Scientist: The target is transcription elongation factor Spt4 from the TACK group of archaea, possibly just one domain of it: MSRAKKTLSGYKACKNCKLIIPEDATQCPNCGSTEFTNNWRGMIAVIDPEKSCIAKRLGITKPGVYALELVEE

The starting design is an 86-residue minibinder: SQYALINWIKNQYNRISNVVFEKKVSKDISVRIVMKREGGKVYYFARIVNKKTGIIVYIIIEYDDKDKRALKKAKKIVLKLAKLIQ

This is the structural model for those sequences.
């Protein structure tokens, strides 16, 4: 049986900024988008984006967990 | 919340003792990957540390546990990201 909460079942990724959020959210708190996907692979947790080269190269400006790759359907 | 999700990833990394890859990629940057198999999946939790800046990045990647190339693919992704924080 899937461990949904531990494996992030019940979460979705923003199609615009890749922020991973609970599936019951209607709007991305990071960028305001209302478009989401369950088709993503990998994720990165950004703790301090202002001091992170990875965050800057990925365009991430706010702390959060982001999908590494969105998978086309 | 996002902080709860970040803390969950950190806790998973810290609880898993099965280290499958560890490398000092430069003077200041190191990578460590731990592995967990569950529910027909293999999960790689990676930590990238830049000791000079204090930046720590946590990564989780999921593959089918029958994917014979999973570790190789995980290493490639993690090492590519490690180059971004040099």
């Amino acid at each position: 049986m899937s461990r949904a909460k531990k494996t992030l079942s019940g979460y979705k990724a923003c199609k615009n900024c890749k922020l991973i959020i609970p599936e019951d959210a209607t709007q991305c708190p990071n960028c305001g988008s209302t478009e989401f996907t369950n088709n993503w692979r990998g994720m990165i947790a950004v703790i301090d984006p202002e001091k992170s080269c990875i965050a800057k190269r990925l365009g991430i400006t706010k702390p959060g967990v982001y999908a590494l790759e969105l998978v086309e359907e | 919340s996002q902080y709860a999700l970040i803390n969950w990833i950190k806790n998973q990394y810290n609880r898993i003792s099965n280290v499958v890859f560890e490398k000092k990629v430069s003077k200041d940057i190191s990578v460590r990957i731990v592995m967990k198999r569950e529910g027909g999946k293999v999960y790689y939790f990676a930590r990238i540390v830049n000791k000079k800046t204090g930046i720590i990045v946590y990564i989780i990647i999921e593959y089918d546990d029958k994917d014979k190339r999973a570790l190789k693919k995980a290493k490639k992704i993690v090492l590519k990201l490690a180059k971004l924080i040099q």

What is the site like?

Colleague: The target offers a largely hydrophobic strand running from Met43 to Val46, flanked by loops containing Arg41 and Ile47. Nearby are Ser52 and a helical stretch carrying Ile54, Arg57 and Leu58, while other strands contribute Tyr11, Leu19, Ile20, Gly64 and Val65. All structures and outcomes discussed here are computed, not measured. The starting design, our current lead, has no reliably predicted position on the target.

Scientist: What does p.Ile9Phe do in the binder's first helix?

Colleague: It scores about level with the current lead and is not kept. An aromatic ring replaces a branched hydrophobic side chain, but neither version settles into a trustworthy pose, so there are no contacts to compare.

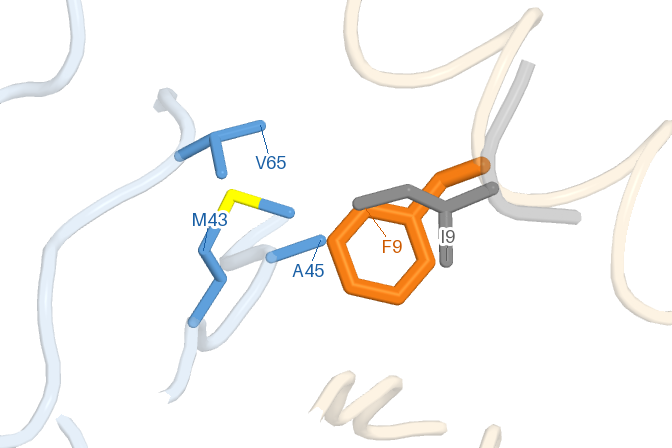
The p.Ile9Phe substitution, with the old side chain in gray, the new one in orange and target Met43, Ala45 and Val65 in blue. In every panel, a dashed line is a polar contact in that particular model; the text counts only contacts that most of the models share.

Scientist: And p.Leu5Ala, in the same helix?

Colleague: That mutant scores below the lead. Alanine suits a helix but offers much less hydrophobic surface than leucine. With both placements uncertain, I cannot tie the drop to a lost contact.

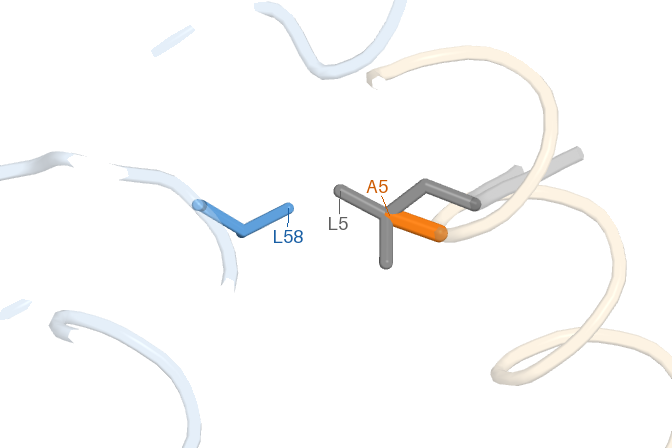
The p.Leu5Ala substitution with target Leu58, the old binder overlaid on the new pose.

Scientist: How about p.Gln2Asp, near the start of that helix?

Colleague: It also scores below the lead. The side chain becomes shorter and negatively charged, but where it sits against the target is unresolved, as is the reason for the result.

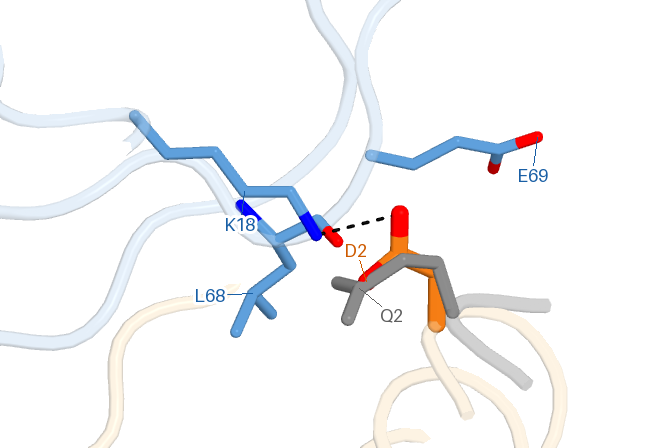
The p.Gln2Asp substitution with target Lys18, Leu68 and Glu69, the old binder overlaid on the new pose.

Scientist: What happens with p.Tyr3Phe/p.Leu5Phe?

Colleague: The pair scores below the lead. The first helix loses a hydroxyl at position 3 and gains a ring at position 5. No dependable pose emerges, and either substitution could be responsible.

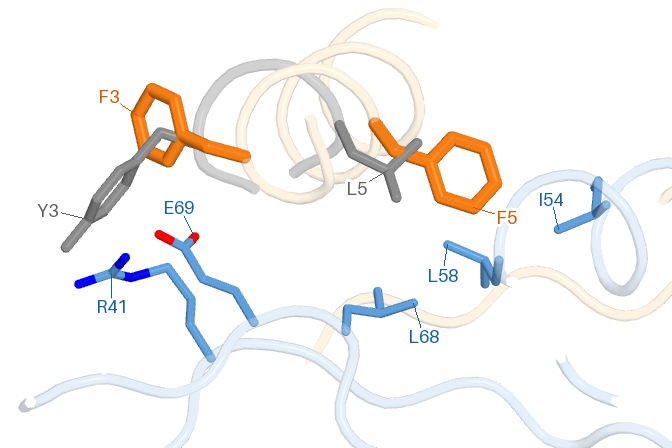
The p.Tyr3Phe/p.Leu5Phe substitutions with target Arg41, Ile54, Leu58, Leu68 and Glu69, the old binder overlaid on the new pose.

Scientist: How does p.Ile9Trp fare?

Colleague: Its score falls below the lead's. Phenylalanine made little difference at this helix position, so the larger indole may be too bulky, though there is no reliable complex to support that inference.

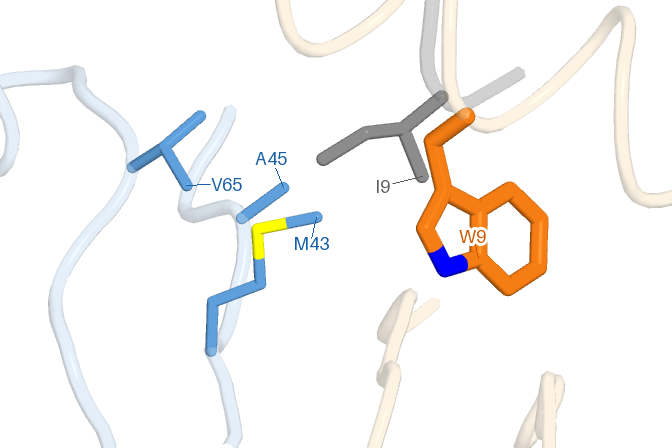
The p.Ile9Trp substitution with target Met43, Ala45 and Val65.

Scientist: What about p.Ile60Pro, in the binder's fourth strand?

Colleague: This one scores below the lead. Proline lacks the backbone amide hydrogen used in strand pairing and could distort the strand. That is general chemistry, since the docking remains uncertain.

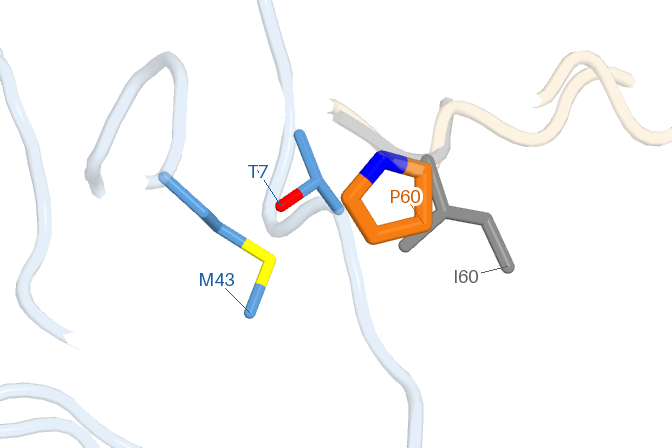
The p.Ile60Pro substitution with target Thr7 and Met43, the old binder overlaid on the new pose.

Scientist: And p.Ile6Met/p.Leu84Phe, with one substitution in each helix?

Colleague: Together they score below the lead. Both positions stay hydrophobic, one becoming more flexible and the other aromatic. Their effects cannot be separated, and no credible contacts explain the result.

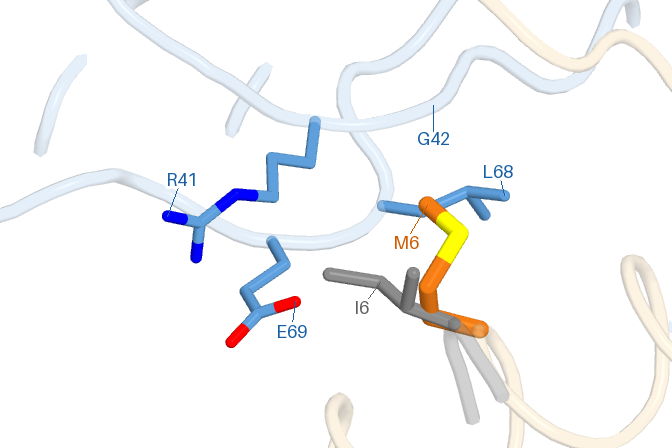
The p.Ile6Met substitution with target Arg41, Gly42, Leu68 and Glu69, the old binder overlaid on the new pose.

Scientist: Where does p.Leu5Tyr score?

Colleague: Below the lead, with its placement still in doubt. Both a small alanine and a large tyrosine have now lost ground here, which suggests that leucine's size and shape suit this helix position.

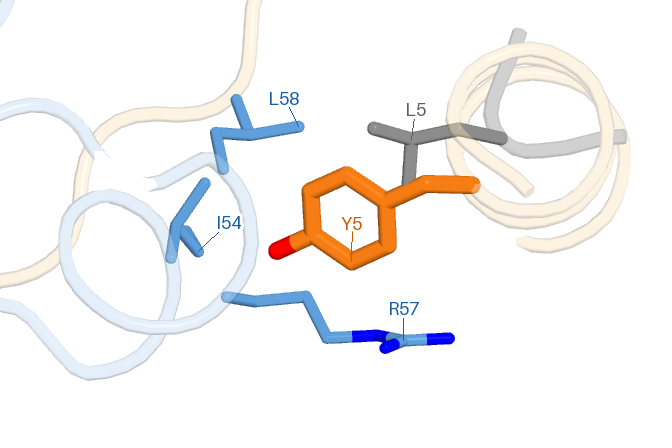
The p.Leu5Tyr substitution with target Ile54, Arg57 and Leu58, the old binder overlaid on the new pose.

Scientist: What comes of p.Leu5Trp/p.Tyr43Gln?

Colleague: It scores below the lead, which is still the starting design. The binder gains a bulky indole in its first helix and loses a ring from its third strand. The result fits a preference for leucine at position 5, but the second substitution and an unsettled pose leave the cause open.

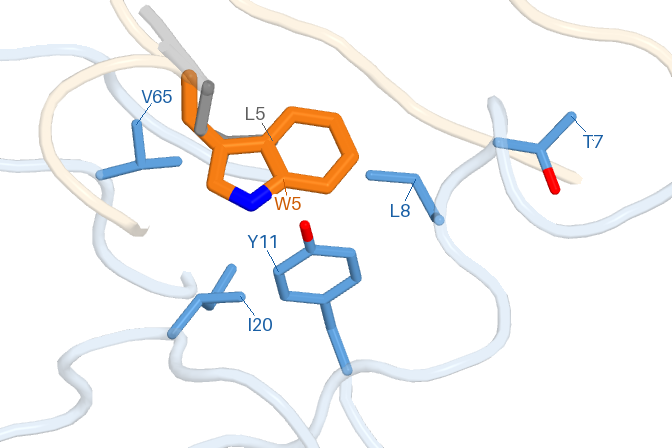
The p.Leu5Trp substitution with target Thr7, Leu8, Tyr11, Ile20 and Val65.

Scientist: What does p.Ile55Asp do in the fourth strand?

Colleague: It scores far above the starting design and becomes the current lead. The binder now has a well-defined predicted pose, in which its Asp55 rests against target Lys51 and Ser52 and hydrogen-bonds to that serine. A carboxylate plausibly suits this polar patch better than isoleucine does, since it can accept a hydrogen bond and may complement the lysine's charge.

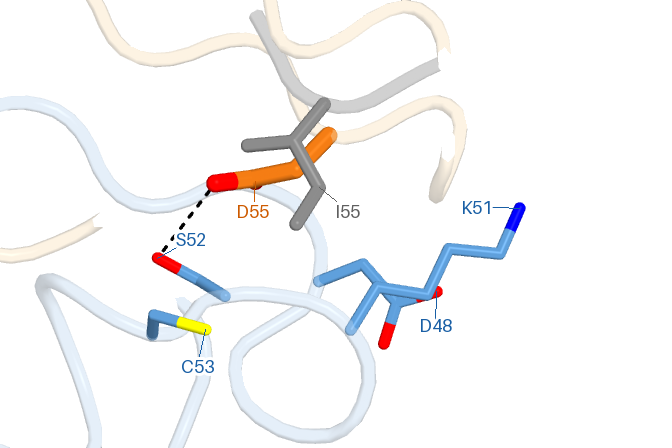
The p.Ile55Asp substitution with target Asp48, Lys51, Ser52 and Cys53.

Scientist: On that background, what about p.Ile6His?

Colleague: The mutant scores far below the new lead. Binder Ile6 fits against target Ile47 and Gly64, whereas with histidine the binder can no longer be placed reliably. A polar ring is probably a poor match for that nonpolar spot, so isoleucine stays.

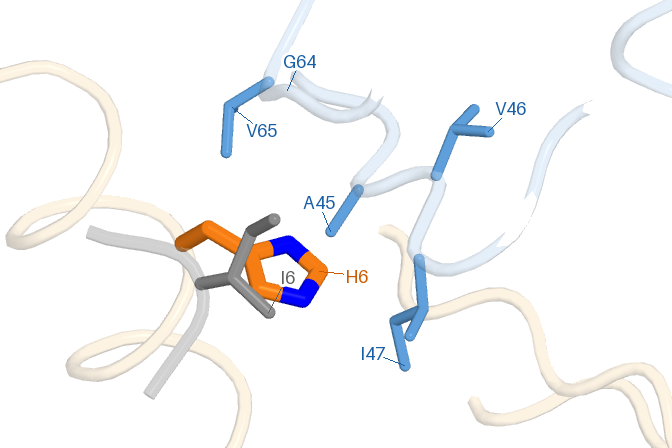
The p.Ile6His substitution with target Ala45, Val46, Ile47, Gly64 and Val65, the mutant overlaid on the earlier design's pose.

Scientist: How does p.Trp8Met/p.Leu84Trp compare?

Colleague: It scores roughly even with the lead and is not carried forward. In the first helix, methionine touches target Leu8 just as tryptophan did. In the second, binder Leu84 lies against target Ile54 and Arg57, and tryptophan extends that reach to Leu58. The added contact brings no net advantage in this pairing.

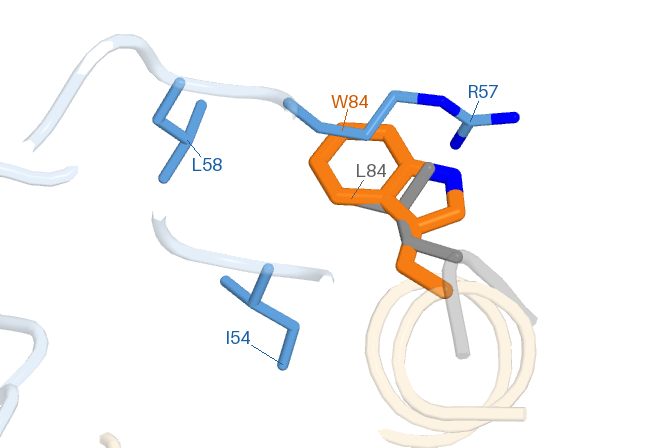
The p.Leu84Trp substitution with target Ile54, Arg57 and Leu58.

Scientist: And p.Asp55Gln/p.Ile59Met, both in the fourth strand?

Colleague: That combination scores below the lead. Binder Gln55 still meets target Lys51 and Ser52, but the charge and the hydrogen bond to the serine are gone. Binder Met59 keeps isoleucine's contact with target Ile44 and adds Leu68. Elsewhere, binder Ile61 picks up target Gly42, and binder Leu81 picks up target Ile44 and Ile54. Losing the aspartate may outweigh all that extra packing, although the methionine could also carry a cost.

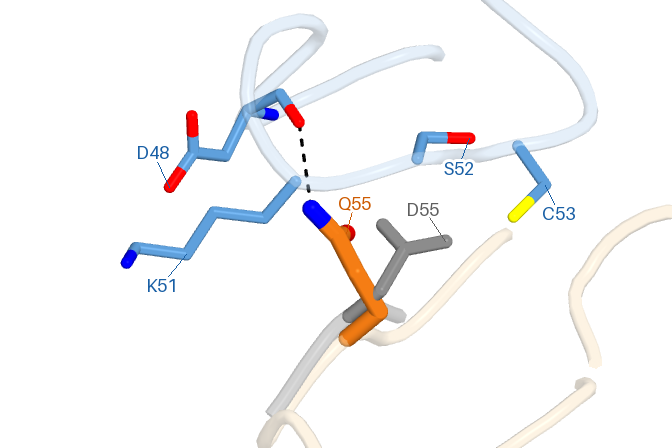
The p.Asp55Gln substitution with target Asp48, Lys51, Ser52 and Cys53.

Scientist: What is the effect of p.Tyr58Ile, in the same strand?

Colleague: The score drops far below the lead's. The backbone hydrogen bond with target Ala45 survives, but tyrosine's contact with target Ile47 disappears. Strand pairing alone seems insufficient here, and the ring probably covers a hydrophobic surface that the shorter isoleucine cannot reach.

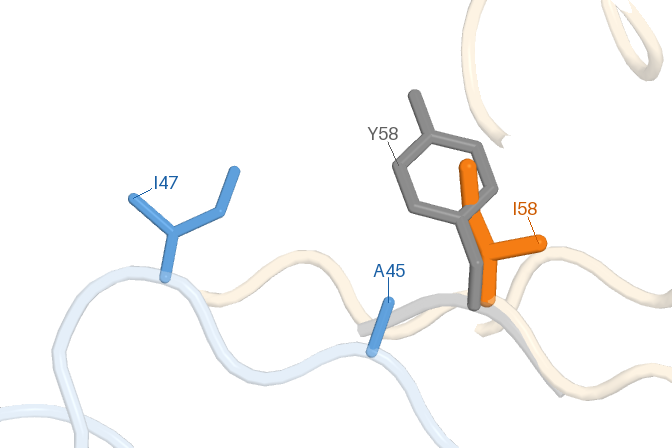
The p.Tyr58Ile substitution with target Ala45 and Ile47.

Scientist: Back in the first helix, what about p.Gln2Thr?

Colleague: It scores far below the lead. Binder Gln2 lies against target Leu19 and Gly64 and hydrogen-bonds to the backbone of target Ile20 and Val65. Threonine retains only the Gly64 contact. The position appears to need glutamine's length and its amide, which can both donate and accept hydrogen bonds. That would also fit the earlier drop with aspartate.

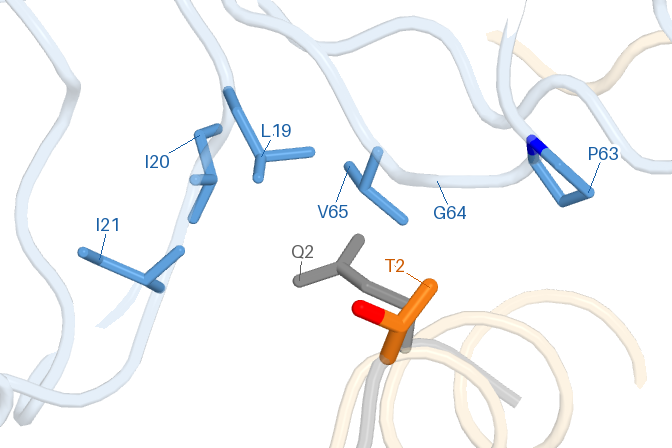
The p.Gln2Thr substitution with target Leu19, Ile20, Ile21, Pro63, Gly64 and Val65.

Scientist: How does p.Ile60Ala/p.Ile85Glu fare?

Colleague: This mutant scores far above the lead and replaces it, so both substitutions carry forward. In the fourth strand, Ala60 keeps the backbone hydrogen bond with target Met43 but gives up isoleucine's packing against it. In the second helix, Glu85 touches target Ile54, as isoleucine did. Binder Ile6 gains a contact with target Ala45, binder Ile9 gains one with target Met43, and binder Ile61 trades target Leu68 for Gly42.

Alanine might let the first helix settle closer, or glutamate might suit the end of the binder better than a hydrophobic residue does. This mutant cannot tell us which matters.

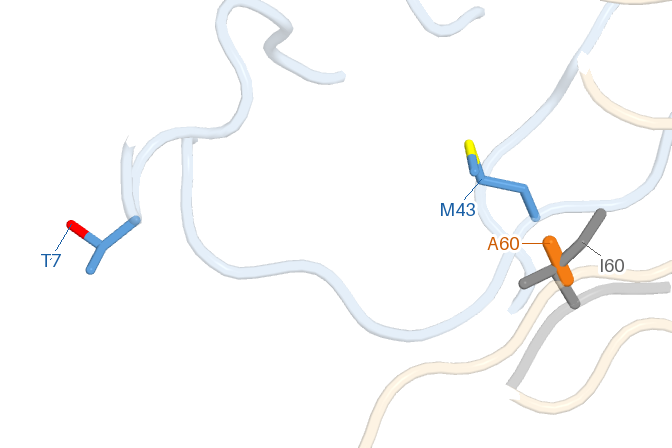
The p.Ile60Ala substitution with target Thr7 and Met43.

Scientist: What happens with p.Glu38Phe/p.Tyr63Gln?

Colleague: Its score is essentially unchanged, so the lead stands. Position 38, in the binder's second strand, makes no persistent target contact with either side chain. In the fourth strand, glutamine loses tyrosine's contact with target Arg41. Binder Ala60 now touches target Met43 and binder Leu84 reaches target Leu58, while binder Ile61 leaves target Gly42. These shifts may be minor, or they may cancel.

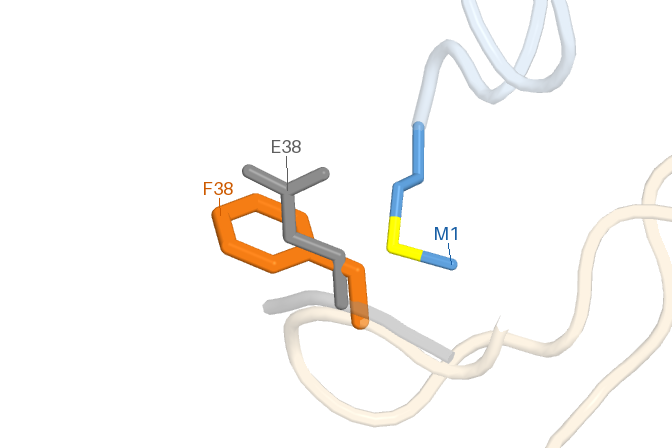
The p.Glu38Phe substitution with target Met1.

Scientist: And p.Trp8Phe/p.Gln12Asn, in the first helix?

Colleague: They score on a par with the lead and are not kept. In this lead, binder Trp8 only grazes target Met43, while phenylalanine sits against target Leu8. Neither amide at binder position 12 engages the target consistently. Both positions look peripheral, in keeping with the earlier mutant carrying methionine at position 8.

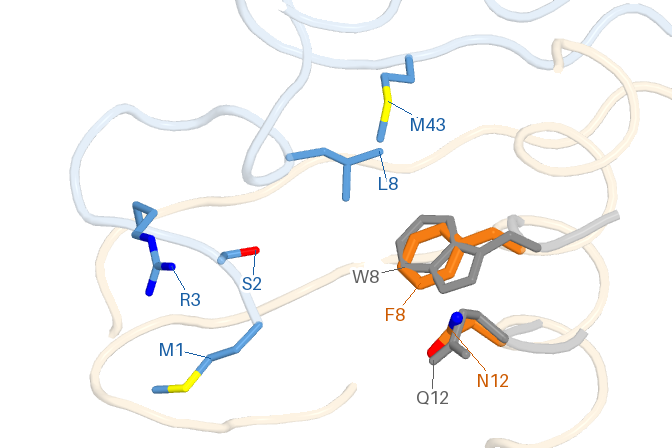
The p.Trp8Phe/p.Gln12Asn substitutions with target Met1, Ser2, Arg3, Leu8 and Met43.

Scientist: What does p.Ala60Ile/p.Leu84Ile do?

Colleague: It scores about the same as the lead, which stays in place. Binder Ile60 regains its packing against target Met43 and keeps the backbone hydrogen bond. Binder Ile84 holds leucine's contacts with target Ile54 and Arg57 and adds Cys53. Binder Glu85 also touches that cysteine and hydrogen-bonds to its backbone, and binder Glu62 hydrogen-bonds to target Thr7. Meanwhile, binder Ile6, Ile9 and Ile48 lose contact with target Ala45, Met43 and Ile54, respectively.

Alanine at position 60 is therefore dispensable in this setting. That hints at a role for Glu85 in the earlier gain, though Ile84 could be compensating.

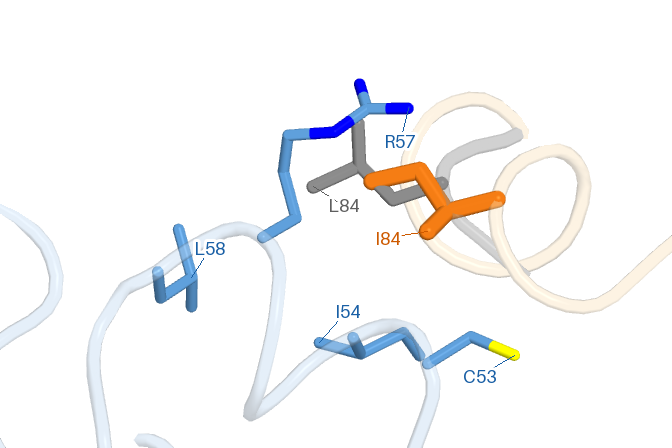
The p.Leu84Ile substitution with target Cys53, Ile54, Arg57 and Leu58.

Scientist: Which design is best overall?

Colleague: The one carrying p.Ile55Asp/p.Ile60Ala/p.Ile85Glu, which scores far above the start and has a confidently predicted interface: SQYALINWIKNQYNRISNVVFEKKVSKDISVRIVMKREGGKVYYFARIVNKKTGDIVYIAIEYDDKDKRALKKAKKIVLKLAKLEQ

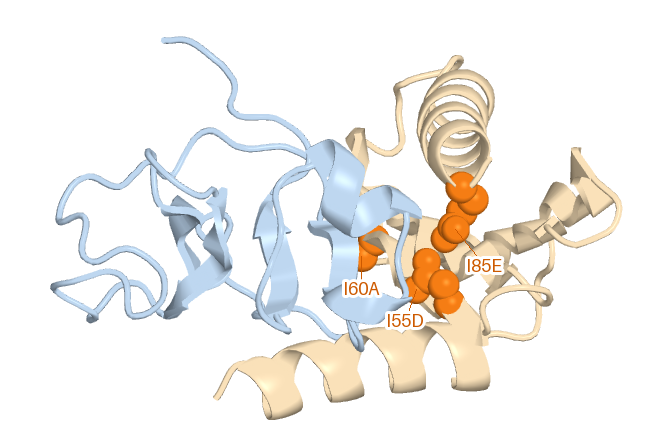
The whole final complex, with the target in pale blue, the binder in pale orange and side chains that differ from the start as orange spheres.

Scientist: So what does this target want from a binder?

Colleague: The predictions favor a binder strand that pairs with the target's, through backbone hydrogen bonds from binder positions 58 and 60 to target Ala45 and Met43. Along it, they favor an aspartate at 55 beside target Lys51 and Ser52, and a tyrosine at 58 against target Ile47. The binder's hydrophobic Val57 and Ile59 cover target Ile44, and position 60 can take alanine or, in the company of Ile84 and Glu85, isoleucine.

In the first helix, they favor Gln2, whose long amide reaches the target backbone, and aliphatic side chains at 5 and 6, the former against target Tyr11, Ile20 and Val65 and the latter against target Ala45, Ile47 and Gly64. Binder Ile9 adds packing against target Met43 and Val65. The second helix meets target Ile54 through a hydrophobic residue at 84, where shape seems less critical, and through Glu85, whose benefit is never isolated.

The predictions argue against shortening the binder's Gln2, replacing Leu5 with alanine or an aromatic residue, or putting histidine at 6, tryptophan at 9 or proline at 60. They also disfavor isoleucine at 55, where the target is polar, and at 58, where it appears to call for the reach of a ring.